Side-chain replacements in a minibinder against ribosomal RNA large subunit methyltransferase H

The binder covered an exposed strand edge, with its flanking helices and loops, on ribosomal RNA large subunit methyltransferase H from Bacillota. The second strand of the 63-residue minibinder paired with this edge through backbone hydrogen bonds.

Target sequence: MKYRIISVGRIRESFYLEGVREYLKRLGPYTSIELIDGLEEKIGPRAGEKEIQAILQKEAEKIRRWLDKDEILVVLDLEGQVRSSEEMARQLEKWNASGKSRVTFLLGAAHGLANEIKQQAQETISLSRLTFPHQMAVLILAEQIYRGFKILKGEPYHR

Starting binder: MSKSKEKKIQEVTVRFGDDDDPDGFEVIIIGDWTDELVEKIRRIEKEAKDPDEGRRRLAELLQ

Here is the predicted structure of the unmutated complex.
Amino acid sequence: MKYRIISVGRIRESFYLEGVREYLKRLGPYTSIELIDGLEEKIGPRAGEKEIQAILQKEAEKIRRWLDKDEILVVLDLEGQVRSSEEMARQLEKWNASGKSRVTFLLGAAHGLANEIKQQAQETISLSRLTFPHQMAVLILAEQIYRGFKILKGEPYHR
Amino acid sequence: MSKSKEKKIQEVTVRFGDDDDPDGFEVIIIGDWTDELVEKIRRIEKEAKDPDEGRRRLAELLQ
């Protein structure tokens, strides 16, 4: 099984980027993993609904270039299912046994994701009822994937 | 040279397109790879004519 994180929003602050890199590096013994960012379209602070929808469509076209049919698409969204770390580990185990070649986690930028991209998802999950900046959400996701593998392997990473 | 065949956990960061390129993107990839595979990734970064070619070639190499 291969894993991928697509962050539509850029990860540009060194504090977050270094943290994400640390957990991606720790994941290396368990899985191949890649992080893609920079798919974000520019949008003005006073954009109207029509401009926002146009931006989301442009972002969706970029996202589709990374997607194929032999993967499990998992969208992160506040309205998604909230899971404990143990539940996430069980979910990783199910995906690893699914016969699919890849799991892709997708995080939107400031205005979320186009509805048609969300409709393609096999799963929609939430990291928390709290709202996080996108860079922090990517960091938390990377840590939770790592924690999930540690739980599955029965290896100490206790809190 | 002989060490180029040994696998080890490696991180590669590649960028396709400039900061001003609307189609640009960055990829951070972690894998247990030979140095030879990492060199192929670096070659794609140097050779790709545009970000879409970079994305396509990278996907093919790693799939």
């Amino acid at each position: 099984m291969k894993y991928r994180i697509i962050s539509v929003g850029r990860i540009r602050e060194s504090f977050y980027l270094e943290g994400v890199r640390e957990y991606l590096k720790r994941l290396g013994p368990y899985t191949s993993i890649e992080l893609i960012d920079g798919l974000e379209e520019k949008i003005g602070p006073r954009a109207g609904e029509k401009e926002i929808q146009a931006i989301l469509q442009k972002e969706a076209e970029k996202i589709r270039r990374w997607l194929d049919k032999d993967e499990i698409l998992v969208v992160l969204d506040l309205e998604g299912q909230v899971r404990s770390s143990e539940e996430m580990a069980r979910q990783l185990e199910k995906w690893n046994a699914s016969g699919k070649s890849r799991v892709t986690f997708l995080l939107g930028a400031a205005h979320g994701l186009a509805n048609e991209i969300k409709q393609q998802a096999q799963e929609t999950i939430s990291l928390s009822r709290l709202t996080f900046p996108h860079q922090m959400a990517v960091l938390i996701l990377a840590e939770q994937i790592y924690r999930g593998f540690k739980i599955l392997k029965g290896e100490p990473y206790h809190r | 040279m002989s060490k180029s065949k040994e696998k080890k956990i490696q991180e590669v960061t590649v960028r396709f397109g400039d900061d001003d390129d609307p189609d640009g993107f960055e990829v951070i990839i972690i894998g247990d790879w030979t140095d030879e595979l990492v060199e192929k990734i670096r070659r794609i970064e140097k050779e790709a004519k545009d970000p879409d070619e970079g994305r396509r070639r990278l996907a093919e190499l790693l799939q």

All structures and outcomes were computed predictions, and none was confirmed by experiment. Each variant was made from, and compared with, the best binder so far, called the reference.

1. The replacements p.Ile9Asn and p.Glu26Ser were made together. Loop residue Ile9 had rested on target Gly28 and Pro29, while Glu26, in the second strand, had paired with the backbone of target Asp37, bringing two negative charges close. Predicted affinity was about the same. Ser26 kept the pairing without the charge, and Asn9 only grazed target Lys25. Relief of repulsion may have offset lost packing, and neither replacement was kept.

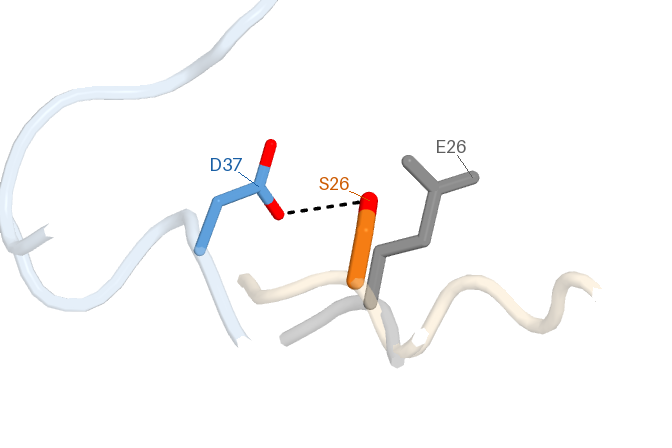
The p.Glu26Ser site beside target Asp37, with the old side chain gray, the new one orange and the target blue. The close-ups each come from a single predicted structure, whose polar contacts are dashed; the text goes by what most predictions agree on, which may be fewer bonds.

2. In p.Ile30Ala, a second-strand side chain that had touched target Leu24, Lys25 and Ile33 was shortened. Predicted binding hardly changed, and the reference stood. Ala30 still met target Leu24 and paired with the backbone of target Ile33, suggesting that bulk was dispensable here.

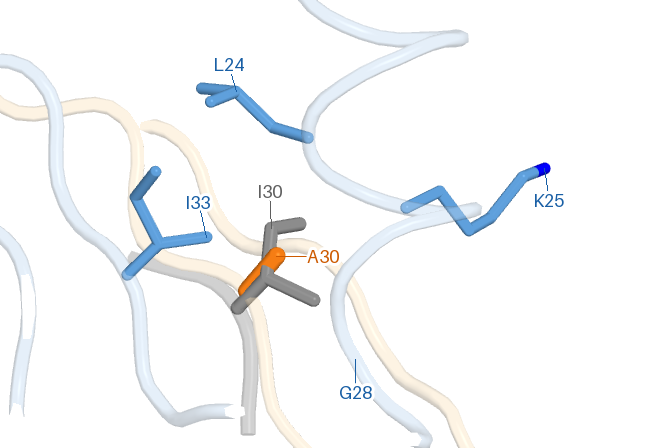
The p.Ile30Ala site with target Leu24, Lys25, Gly28 and Ile33.

3. The replacement p.Asp52Leu altered a second-helix residue that had only brushed target Arg65. It was expected to make little difference and was not retained. Leu52 found no consistent partner, so its hydrophobic side chain probably added nothing to the interface.

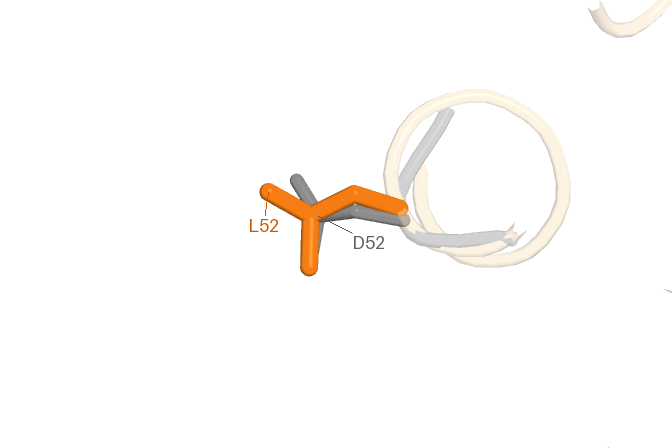
The p.Asp52Leu site, with the old binder overlaid on the new pose and no target residue close enough to draw.

4. This variant combined p.Ile28Thr and p.Ile30His in the second strand. Ile28 had lain against target Arg21 and Leu35, and Ile30 against target Leu24, Lys25 and Ile33. Predicted affinity was lower, so both isoleucines stayed. The binder could not be placed reliably. Polar groups may have suited this largely nonpolar patch poorly, although neither replacement could be blamed alone.

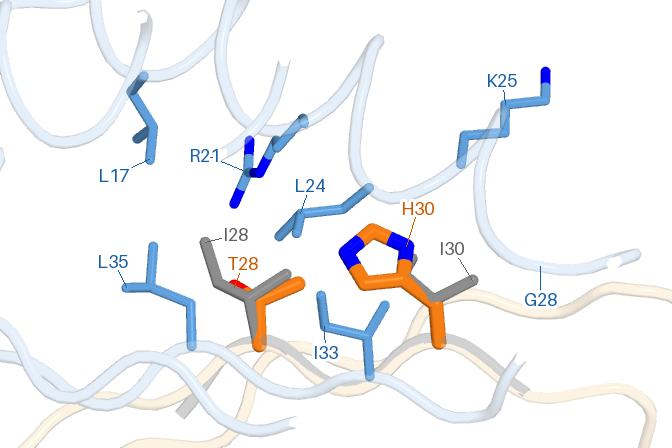
The replacements p.Ile28Thr and p.Ile30His, overlaid on the reference pose near target Arg21, Leu24, Lys25, Ile33 and Leu35.

5. With p.Glu26Phe, an aromatic ring replaced the acidic side chain beside target Asp37. The variant was predicted to bind more tightly and became the reference. Phe26 preserved the strand pairing and packed against target Ile11, Leu17, Leu35 and Asp37, while the backbones of binder Asp19 and Asp21 gained hydrogen bonds to target Arg12 and Arg10, respectively. Since serine had also removed the charge without evident benefit, covering the hydrophobic cluster was the likelier explanation.

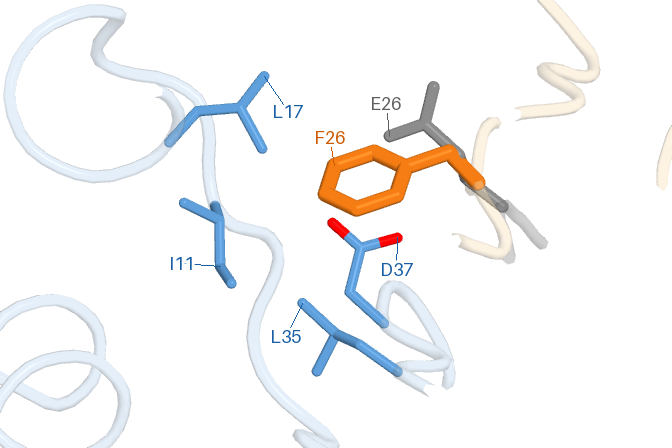
The p.Glu26Phe site with target Ile11, Leu17, Leu35 and Asp37.

6. Next, p.Phe26Thr exchanged the ring covering that cluster for a small polar side chain. This was expected to hurt binding, and Phe26 was retained. Thr26 kept the backbone bonds to target Asp37 but lost the packing, and both new loop bonds disappeared. Strand pairing alone apparently could not supply phenylalanine's advantage.

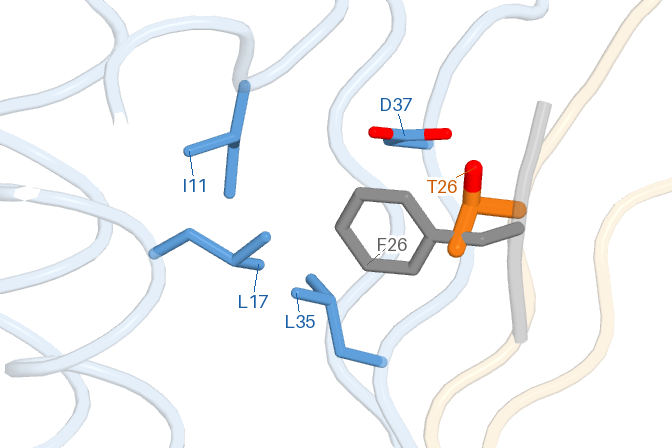
The p.Phe26Thr site with target Ile11, Leu17, Leu35 and Asp37.

7. The replacement p.Val27Asp changed the adjacent strand residue, which had rested on target Ile36. Predicted affinity was far lower, and the variant was set aside. No dependable pose emerged, but burying a carboxylate against a hydrophobic side chain would probably have been costly.

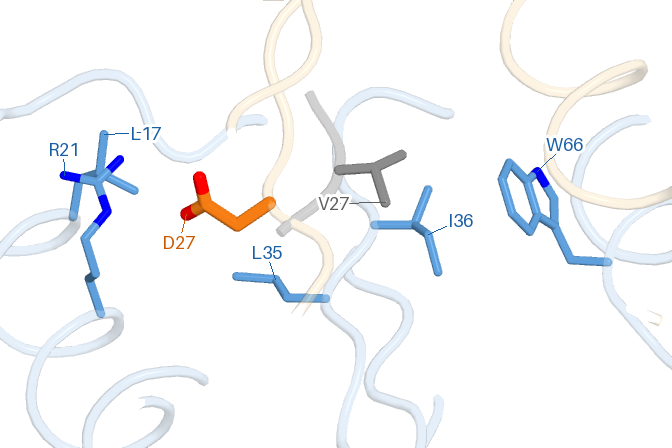
The replacement p.Val27Asp, overlaid on the reference pose near target Leu35, Ile36 and Trp66.

8. This variant joined p.Gly24Asp with p.Ile28Tyr. Loop residue Gly24 had lightly touched target Arg10 and Gly38, while Ile28 had contacted target Leu24 and Leu35. It was predicted to bind far more weakly and was dropped. The binder shifted: Tyr28 met target Leu17 and paired with target Asp37 instead of Leu35, and Asp24 had no steady partner. The larger ring or the loss of glycine's flexibility may have disturbed the strand alignment.

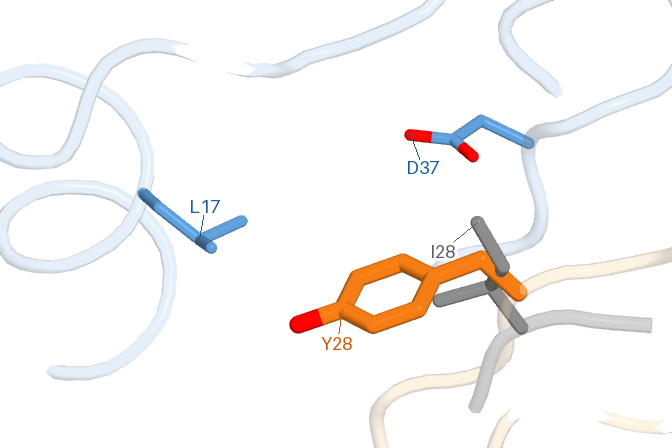
The p.Ile28Tyr site near target Leu17 and Asp37, with the old binder overlaid on the new pose.

9. The pair p.Ile9Arg and p.Ile30Val changed a loop residue touching target Gly28 and a strand residue touching target Leu24 and Lys25. Predicted affinity was higher, and both were carried forward. Arg9 still lay against target Gly28, while Val30 kept target Leu24 and its backbone pairing but lost target Lys25. These contacts did not explain the gain, and neither replacement was tested alone.

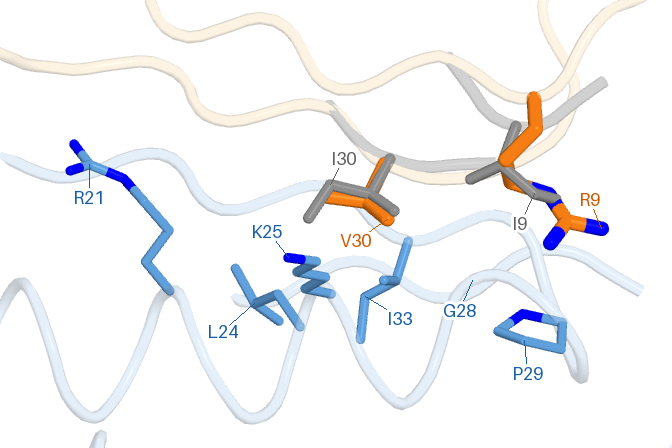
The p.Ile9Arg and p.Ile30Val sites with target Leu24, Lys25, Gly28, Pro29 and Ile33.

10. In p.Val30Trp, an indole ring replaced the valine against target Leu24. The variant was predicted to bind much more weakly, so Val30 remained. Trp30 kept the backbone bond to target Ile33 and even reached target Lys25, so lost contacts were no explanation. Given the tolerance for alanine, crowding against the target helix was plausible.

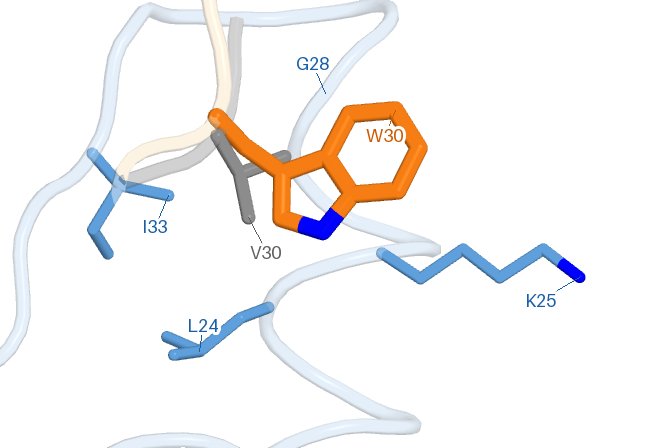
The p.Val30Trp site with target Leu24, Lys25, Gly28 and Ile33.

11. Two loop replacements, p.Asp21Val and p.Gly31Leu, came together. The Asp21 backbone had bonded to target Arg10, and Gly31 had skimmed target Gly28, Thr31 and Ser32. The pair was expected to hurt greatly and was discarded. The bound position became uncertain. Leucine may have lacked room or restricted the backbone where glycine had fitted, although a contribution from Val21 could not be excluded.

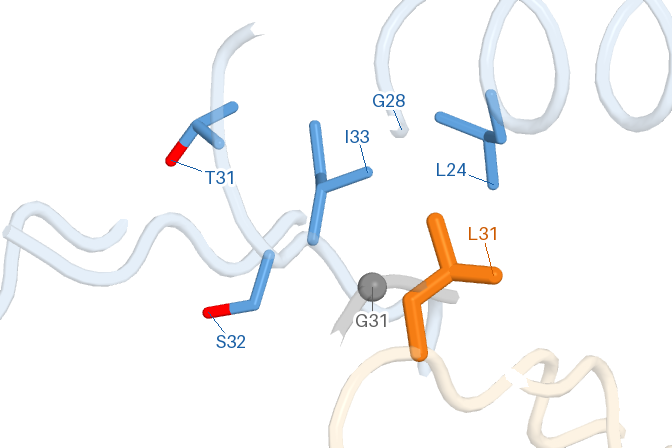
The p.Gly31Leu site with target Gly28, Thr31 and Ser32.

12. The replacement p.Ile29Leu moved the branch point of a second-strand side chain in marginal contact with target Ile33 and Glu34. Predicted affinity was higher, making this the reference. Leu29 touched the same residues just as lightly, leaving the improvement unexplained.

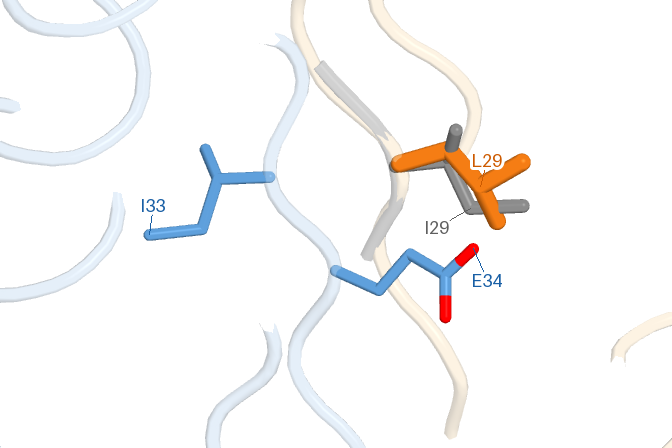
The p.Ile29Leu site with target Ile33 and Glu34.

13. This variant carried p.Asp21Ser and p.Leu58Val. Asp21 had bonded through its backbone to target Arg10, and Leu58, in the second helix, had leaned on target Trp66. Predicted affinity was essentially unchanged, and neither was adopted. Both contacts survived, probably because the backbone bond needed no carboxylate and valine remained hydrophobic.

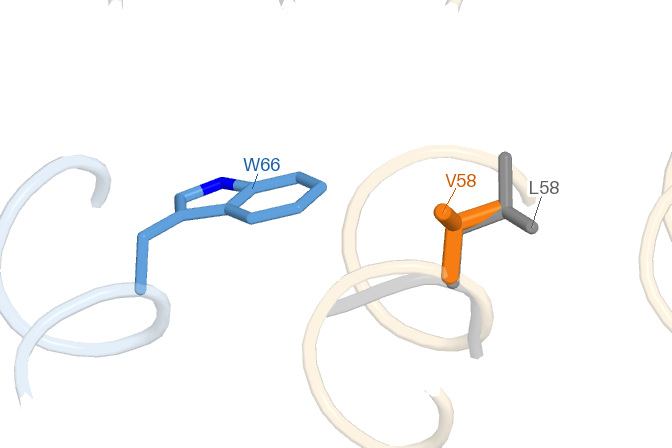
The p.Leu58Val site with target Trp66.

14. In the first strand, p.Arg15Phe replaced a residue that had sat near the similarly charged target Arg10. The replacement was expected to help and entered the reference. Phe15 packed against target Leu17, which binder Phe26 also touched. Added hydrophobic contact, reduced repulsion or both could have accounted for the gain.

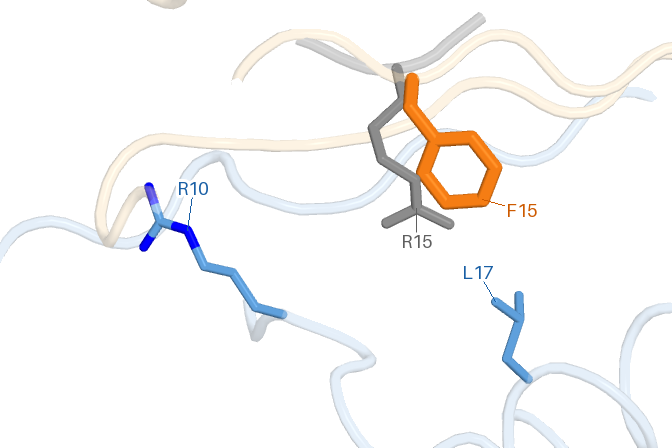
The p.Arg15Phe site with target Arg10 and Leu17.

15. With p.Phe25Glu, a carboxylate replaced a second-strand ring that had lain against target Asp37. Predicted affinity was much lower, and Phe25 stayed. The complex could not be modelled with confidence. Lost packing and repulsion from the target aspartate were both possible causes.

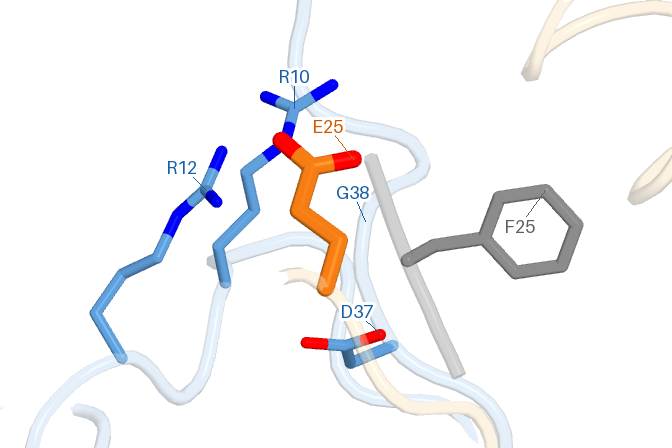
The replacement p.Phe25Glu, overlaid on the reference pose near target Arg10, Arg12, Asp37 and Gly38.

16. The replacement p.Phe26Ile put an aliphatic side chain in place of the ring touching target Ile11, Leu17, Leu35 and Asp37. The variant was predicted to bind about as tightly, and the reference was kept. Ile26 retained target Leu35 and Asp37 but no longer reached the other two. A smaller hydrophobic residue apparently sufficed, perhaps because binder Phe15 now covered target Leu17.

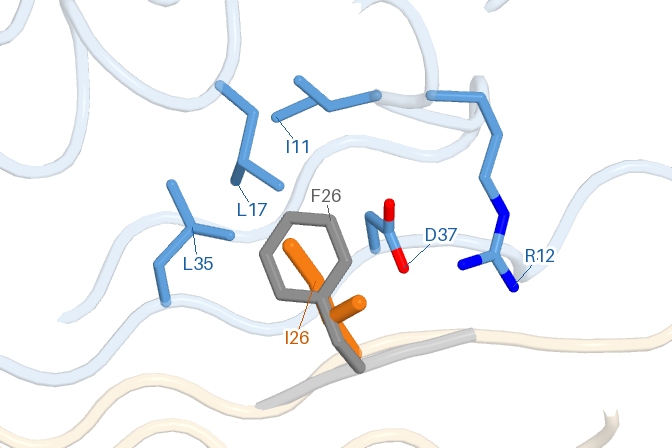
The p.Phe26Ile site with target Ile11, Arg12, Leu17, Leu35 and Asp37.

The best design overall was variant 14, carrying p.Ile9Arg, p.Arg15Phe, p.Glu26Phe, p.Ile29Leu and p.Ile30Val. Its interface was modelled with confidence, and its predicted affinity was far higher than that of the starting binder.

Final binder: MSKSKEKKRQEVTVFFGDDDDPDGFFVILVGDWTDELVEKIRRIEKEAKDPDEGRRRLAELLQ

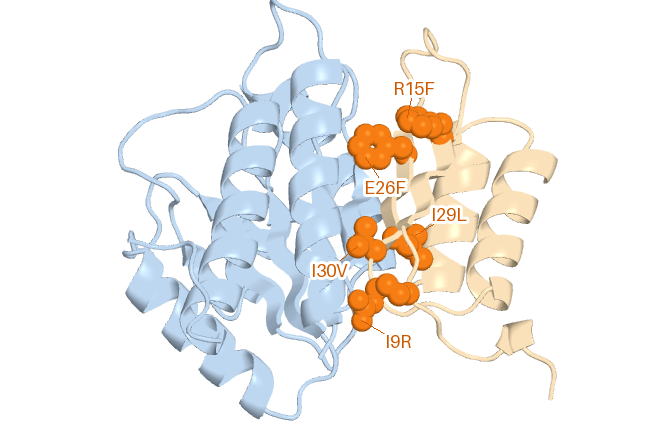
The final complex, with the target pale blue, the binder pale orange and side chains that differ from the start as orange spheres.

The predictions favored a binder strand whose positions 26, 28 and 30 paired with the backbones of target Asp37, Leu35 and Ile33, supported by hydrophobic side chains. Binder position 26 suited phenylalanine or, with Phe15 present, isoleucine. Binder Phe15 extended the cover over target Leu17, while Phe25, Val27 and Ile28 were best retained, although position 28 was changed only in pairs. Position 29 favored leucine for no evident reason, and position 30 accepted small to medium aliphatic residues, with valine helping in combination with Arg9.

The predictions disfavored acidic residues at binder positions 25 and 27, acidic or small polar residues at 26, and tryptophan at 30. Paired replacements also cautioned, less conclusively, against threonine or tyrosine at 28, histidine at 30, and replacing the binder's loop glycines at 24 and 31.